The target was a bacterial HIT domain-containing protein.

Target sequence: MSTDFKADPAFDAGSVIALDWPLCQVRLQDDSRFPWLILIPRRTGLHELEDLGRDERTALMDEVLRAGDMVRLLGETSGRPVQKLNVGAIGNITAQLHVHVVGRRHDDAVWPDPVWGRGPATPYGAPALQAAISRLRLSQ

Starting nanobody, numbered sequentially along the chain: QLQLVESGGGLVQAGGSLRLSCTASGSSYAMGWFRQGPGKEREFVAYIVTSSGNIYYADSVKGRFTISRDNAKNTLYLQMNSLKSEDTAVYYCAAFNTPELPPFVWGKGTRVTVSS

In silico complex, binder last:
């Protein structure tokens, strides 16, 4: 792990830190419309997937799969089981490498469209946000 | 529905200043400015996070432009100093759930023309 790692301040706009995994800082997007995690590999200078070495790309994919399990856990906890995962690395504004893992349902707010730029968000509210974070942390 | 209305555009001499405003009908996690010059793609200029006040600028405007927000009035400002001909563009206000993803609403834009 790099001691010089810093997550771009942009991530604080709509998400909170939830977990600290071997490769990634894991954030919960504060949008209760979808169970939604953001993975940020803790390495300096990363902008694209090819900036990671092969072993780190493998570790990233394993953590993406682990995030899918966590997204499904959030869905189960809320009584809205996840029906489909969406995974995307989108850096057109915030260039620091990050991967979104989003739980989808056929009855969610924007099905079948991707969630990118489809708003506005519905915040959890502080008690529910803390409960979701606690649920994620207790499952580790 | 969140609505965004820009104002303050106009004609200005190179080296001059302008202040743009954007009035929002409600709040969002972040707001920012984009611009589109003649024959160019729309590009990011600056954003500000509503709750924390954290700010990010595109490299091309750092040191010359200042973004700020009046939370009580839901109004976003862009103070543009030391203007260059390259700053000629339509400037768009935008609101974000998060700045790393596309805005969920755009204003109609306000035109800035910088003459030499």
């Amino acid at each position: 792990m790099s001691t010089d790692f810093k997550a771009d301040p942009a991530f604080d706009a709509g998400s909170v830190i939830a977990l600290d995994w071997p490769l990634c800082q894991v954030r919960l997007q504060d949008d209760s419309r979808f169970p939604w995690l953001i993975l940020i590999p803790r390495r300096t200078g990363l902008h694209e997937l090819e900036d990671l070495g092969r072993d780190e790309r493998t570790a990233l994919m394993d953590e993406v799969l682990r995030a899918g399990d966590m997204v499904r856990l959030l869905g189960e906890t809320s009584g809205r089981p996840v029906q489909k995962l969406n995974v995307g690395a989108i850096g057109n504004i915030t260039a620091q490498l990050h991967v979104h893992v989003v739980g989808r349902r056929h009855d969610d707010a924007v099905w079948p469209d991707p969630v990118w730029g489809r708003g506005p968000a519905t915040p959890y509210g502080a008690p529910a946000l803390q409960a979701a974070i606690s649920r994620l942390r207790l499952s580790q | 529905q969140l609505q965004l209305v820009e104002s303050g555009g106009g004609l200005v001499q190179a080296g001059g200043s302008l202040r743009l405003s954007c009035t929002a009908s409600g709040s969002s996690y972040a707001m920012g400015w984009f611009r589109q010059g003649p024959g160019k793609e729309r590009e990011f200029v600056a954003y500000i996070v509503t709750s924390s006040g954290n700010i990010y600028y595109a490299d091309s405007v750092k040191g010359r432009f200042t973004i700020s927000r009046d939370n009580a009035k839901n109004t976003l400002y862009l103070q543009m100093n030391s203007l260059k001909s390259e700053d000629t563009a339509v400037y768009y206000c935008a609101a974000f759930n998060t700045p790393e993803l596309p805005p969920f609403v755009w204003g109609k834009g306000t035109r800035v023309t910088v003459s030499s």

Every structure and binding outcome described here was predicted by computer, not measured.

The first variant, E100R, was computed to be strongly unfavorable relative to the starting nanobody, which remained the parent. The binder's E100 had rested against target F11, T94 and H98, with a hydrogen bond from its backbone to T94. With arginine, no reliable binding pose emerged, suggesting that the longer side chain, its positive charge or both suited this site poorly.

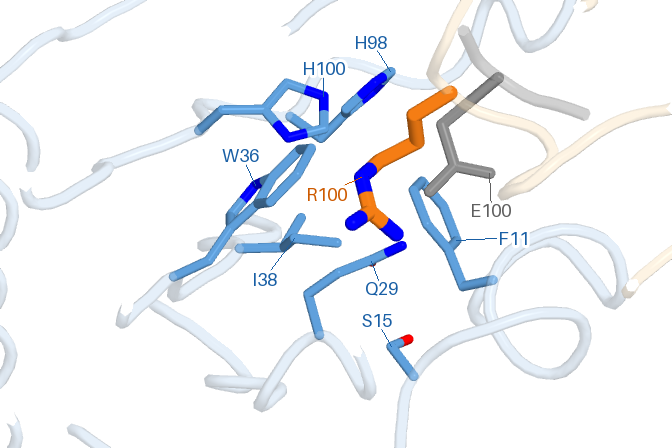
E100R is overlaid on the parent's pose near target F11, H98 and H100, with the old side chain gray, the new one orange and target residues blue. Throughout, dashed lines are the polar contacts of just the one model drawn; the text follows the consensus of the predictions, so the two can differ.

With L101F, predicted affinity fell sharply. The binder's leucine had nestled among target W36, I90, H100 and W116, whereas the variant could not be placed with confidence. Phenylalanine is also hydrophobic, so the likely difficulty was fitting its larger, rigid ring into this space.

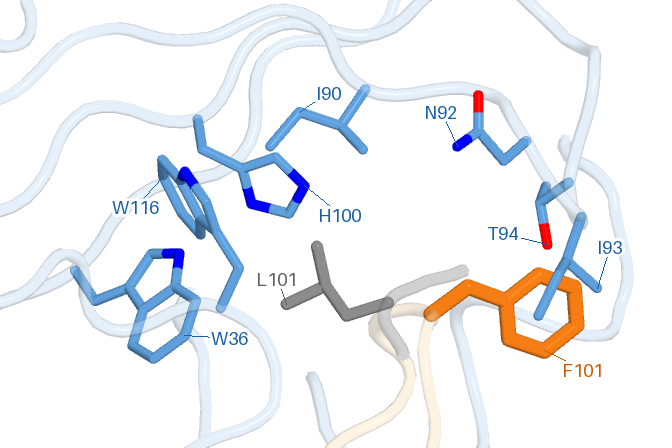
L101F is overlaid on the parent's pose among target W36, I90, H100 and W116.

Y47R was predicted to be very harmful. This framework tyrosine had lain against target A10 and hydrogen-bonded to its backbone, and without it the modelled complex became uncertain. Arginine can donate hydrogen bonds too, but its flexible, charged chain was probably a poor substitute for an aromatic ring.

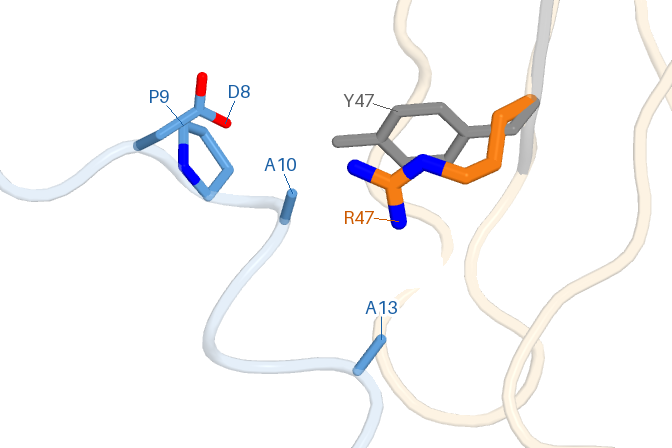
Y47R is shown on the parent's pose beside target D8, P9, A10 and A13.

Predicted binding was greatly reduced by P99V. The proline, in the binder's CDR3 loop, had contacted A10 and A13 on a target helix, and the valine variant had no dependable pose. Proline restricts the backbone, so it may have held a loop shape that valine could not maintain.

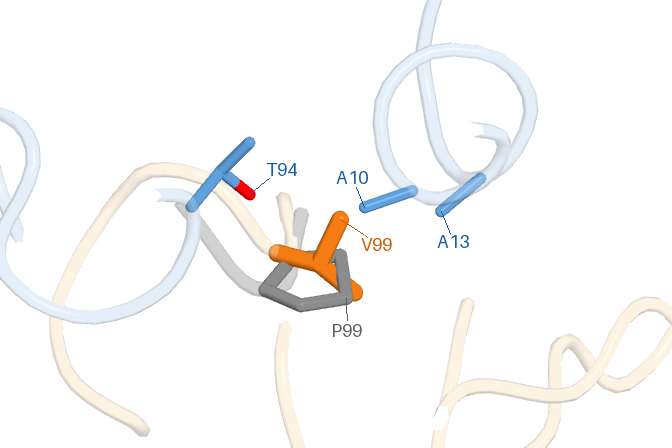
P99V is shown with target A10, A13 and T94.

Y29N was computed to be favorable, and this variant became the parent. The tyrosine in the binder's CDR1 had touched target A13, G14 and P123 and hydrogen-bonded to the backbone of D30, while asparagine only grazed A13. These contacts did not explain the gain, though a smaller residue may have let the binder settle more comfortably beside the helix.

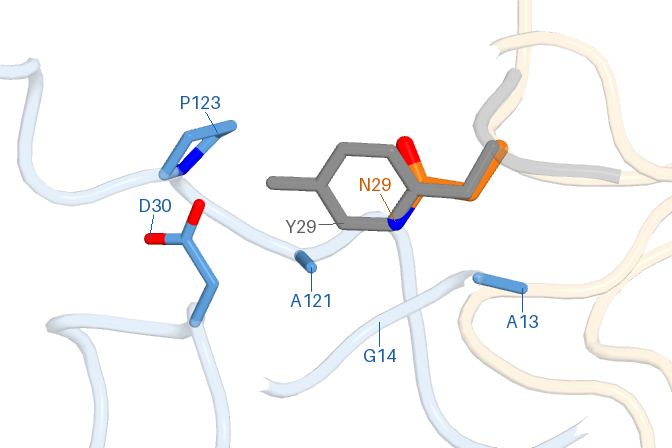
Y29N is shown with target A13, G14, D30 and P123.

Predicted affinity rose with E100D, which was carried forward alongside Y29N. Aspartate kept the packing against target F11 and T94, gave up that against H98 in this model, and formed a hydrogen bond to target H100. The backbone of binder P99 also gained a hydrogen bond to target T94. Aspartate carries glutamate's charge on a chain one carbon shorter, so together with E100R this pointed to a preference for a compact, acidic group near the target's histidines.

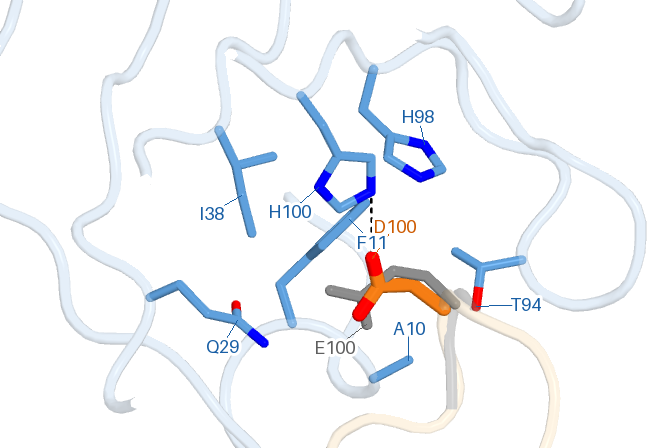
E100D is shown among target F11, T94, H98 and H100.

P103Q was predicted to be severely harmful. The binder's P103 had only brushed target I93 and G117, yet glutamine left no convincing bound arrangement. Such light contact could hardly account for the loss, which suggested a role for the proline in shaping CDR3.

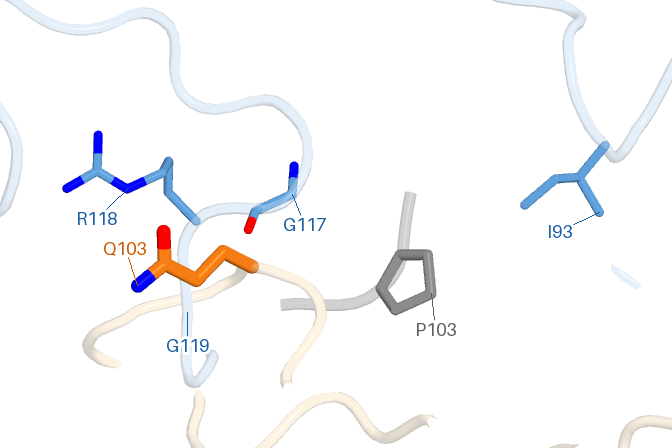
P103Q is overlaid on the parent's pose near target I93, G117, R118 and G119.

For N97V, predicted binding was much reduced. The binder's asparagine had lain along target P120 and A121 and hydrogen-bonded to the backbone of A121. Valine's side chain cannot make that bond, a plausible reason why the variant lacked a well-defined pose.

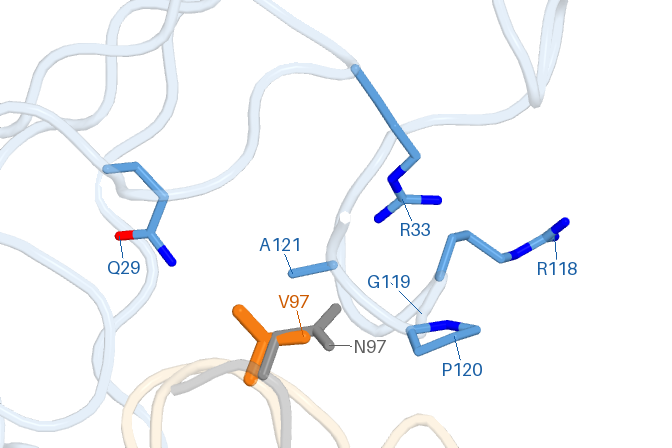
N97V is shown beside target G119, P120 and A121.

P103I was computed to be highly unfavorable. Replacing the lightly contacting proline again left the binder's placement uncertain. Since a hydrophobic residue fared as poorly as polar glutamine, the missing feature was probably proline's backbone constraint.

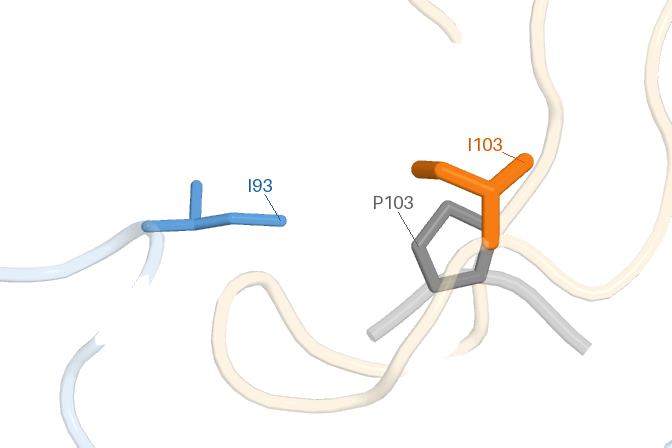
P103I is shown with target I93.

With N54F, predicted affinity rose sharply, and the edit joined the parent. The asparagine in the binder's CDR2 had made no consistent contact with the target, whereas phenylalanine settled against target P9. Binder P102 also gained contact with target G117. Aromatic rings often stack well on proline, so the edit likely added a hydrophobic anchor on the helix.

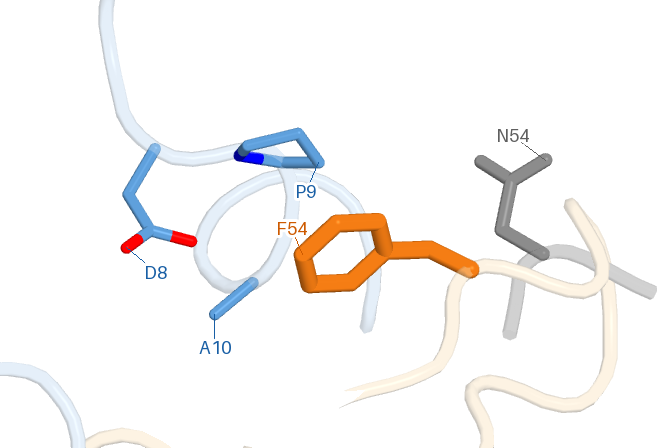
N54F is shown beside target D8, P9 and A10.

F96I greatly reduced predicted binding. The binder's F96 had pressed against I93 in a target loop, and isoleucine yielded no trustworthy pose. Hydrophobicity alone was apparently insufficient, and the ring's reach and broad face may have been needed to cover I93 or support the base of CDR3.

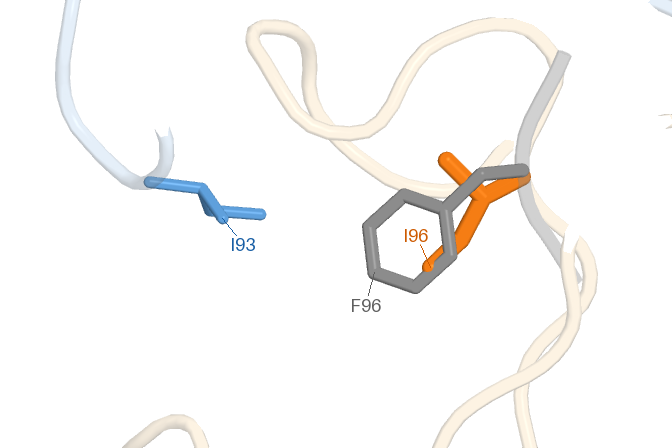
F96I is shown with target I93.

Y56R left predicted binding essentially unchanged, and the parent kept its tyrosine. That residue had only skimmed target I93, while arginine formed a salt bridge with target D8. Elsewhere, binder N97 gained a hydrogen bond to the backbone of target G119, and binder D100 lost the packing on target H98 that it showed in the current parent. These changes may have cancelled, and exposed salt bridges often add little because water already solvates both charges well.

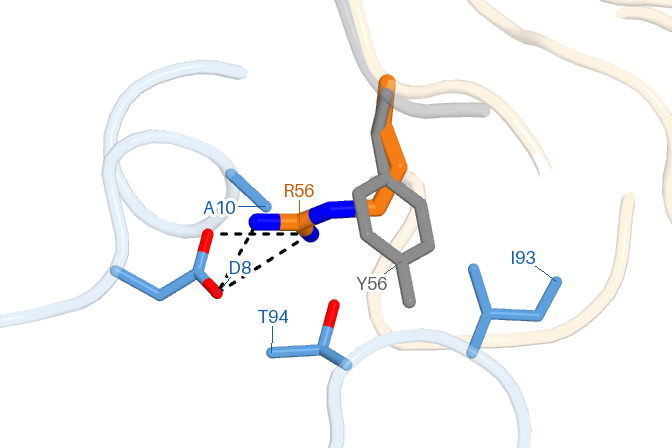
Y56R is shown with target D8, A10, I93 and T94.

Predicted affinity fell steeply with P103D. The binder's proline had made only glancing contact with target G117, but the aspartate variant could not be positioned reliably. Polar, hydrophobic and acidic replacements had now behaved alike, strengthening the inference that this proline maintained the loop's shape.

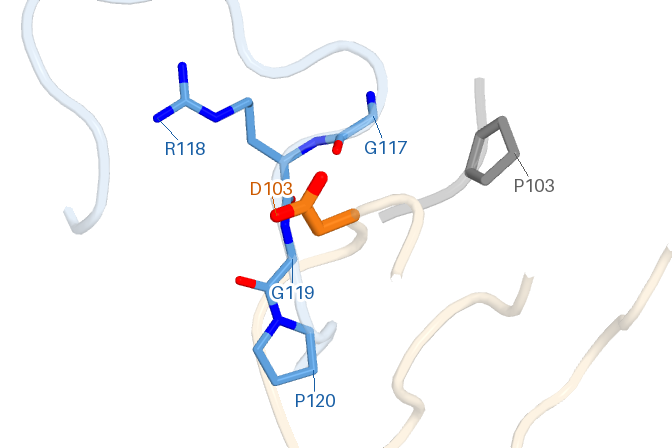
P103D is overlaid on the parent's pose near target G117, R118, G119 and P120.

F54K was predicted to be very harmful, so phenylalanine stayed. Where the ring had sat firmly on target P9, lysine scarcely reached P9 and D12. Binder N29 also lost its packing against target A13, as did binder F44 and Y47 against target I93. These wider losses suggested that the ring helped seat the whole nanobody.

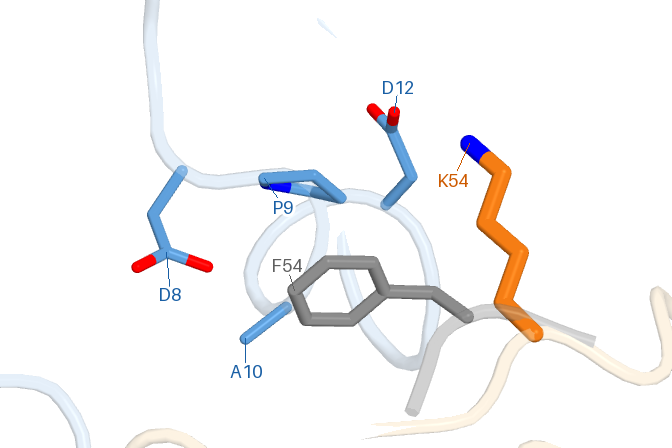
F54K is shown beside target D8, P9, A10 and D12.

T98S improved predicted binding and was kept. The binder's threonine had made marginal contact with target A10 and Q29, whereas serine hydrogen-bonded to the backbone of A10. Hydrogen bonds also appeared between binder N97 and the backbone of target G119, and between the backbone of binder D100 and target T94. In exchange, D100 lost a hydrogen bond to target H98, and binder L101 lost contact with target I90. Removing threonine's methyl group may have let the hydroxyl approach the helix more closely.

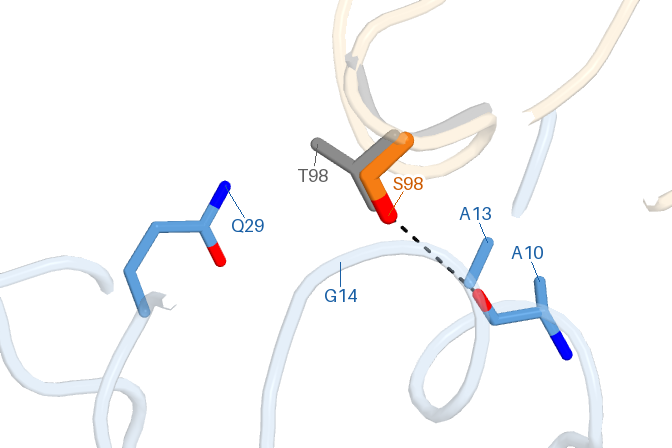
T98S is shown with target A10, A13, G14 and Q29.

The best design overall therefore carried Y29N+N54F+T98S+E100D. Its predicted binding was greatly improved over that of the starting nanobody, and its interface was modelled with confidence.

Final sequence: QLQLVESGGGLVQAGGSLRLSCTASGSSNAMGWFRQGPGKEREFVAYIVTSSGFIYYADSVKGRFTISRDNAKNTLYLQMNSLKSEDTAVYYCAAFNSPDLPPFVWGKGTRVTVSS

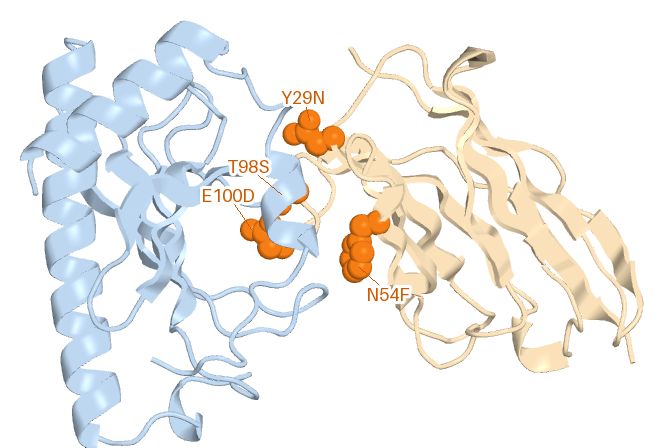
The final complex is shown with the target pale blue, the binder pale orange and the side chains that differ from the start as orange spheres.

For this target, the predictions favored an interface built around a closely fitted CDR3. Binder N97 supplied an amide for the backbone of target G119 and A121, and S98 a small hydroxyl for the backbone of target A10. Position 100 called for a short acid beside target F11, T94, H98 and H100, and position 101 for leucine against target W36, H100 and W116. Prolines were preferred at 99 and 103, probably for loop shape. Binder P102 and F104 covered the target loop from W116 to P120, although neither was varied.

Around that core, the predictions favored aromatic residues, with binder F54 on target P9, and binder Y47 and F96 around target I93 alongside the untested F34 and F44. At binder position 29, next to target A13, the smaller asparagine was preferred to tyrosine. The models argued against positive residues at 47, 54 or 100, a bulky ring at 101, branched aliphatic residues at 96 or 97, and replacement of P99 or P103, while a salt bridge from position 56 brought no predicted advantage.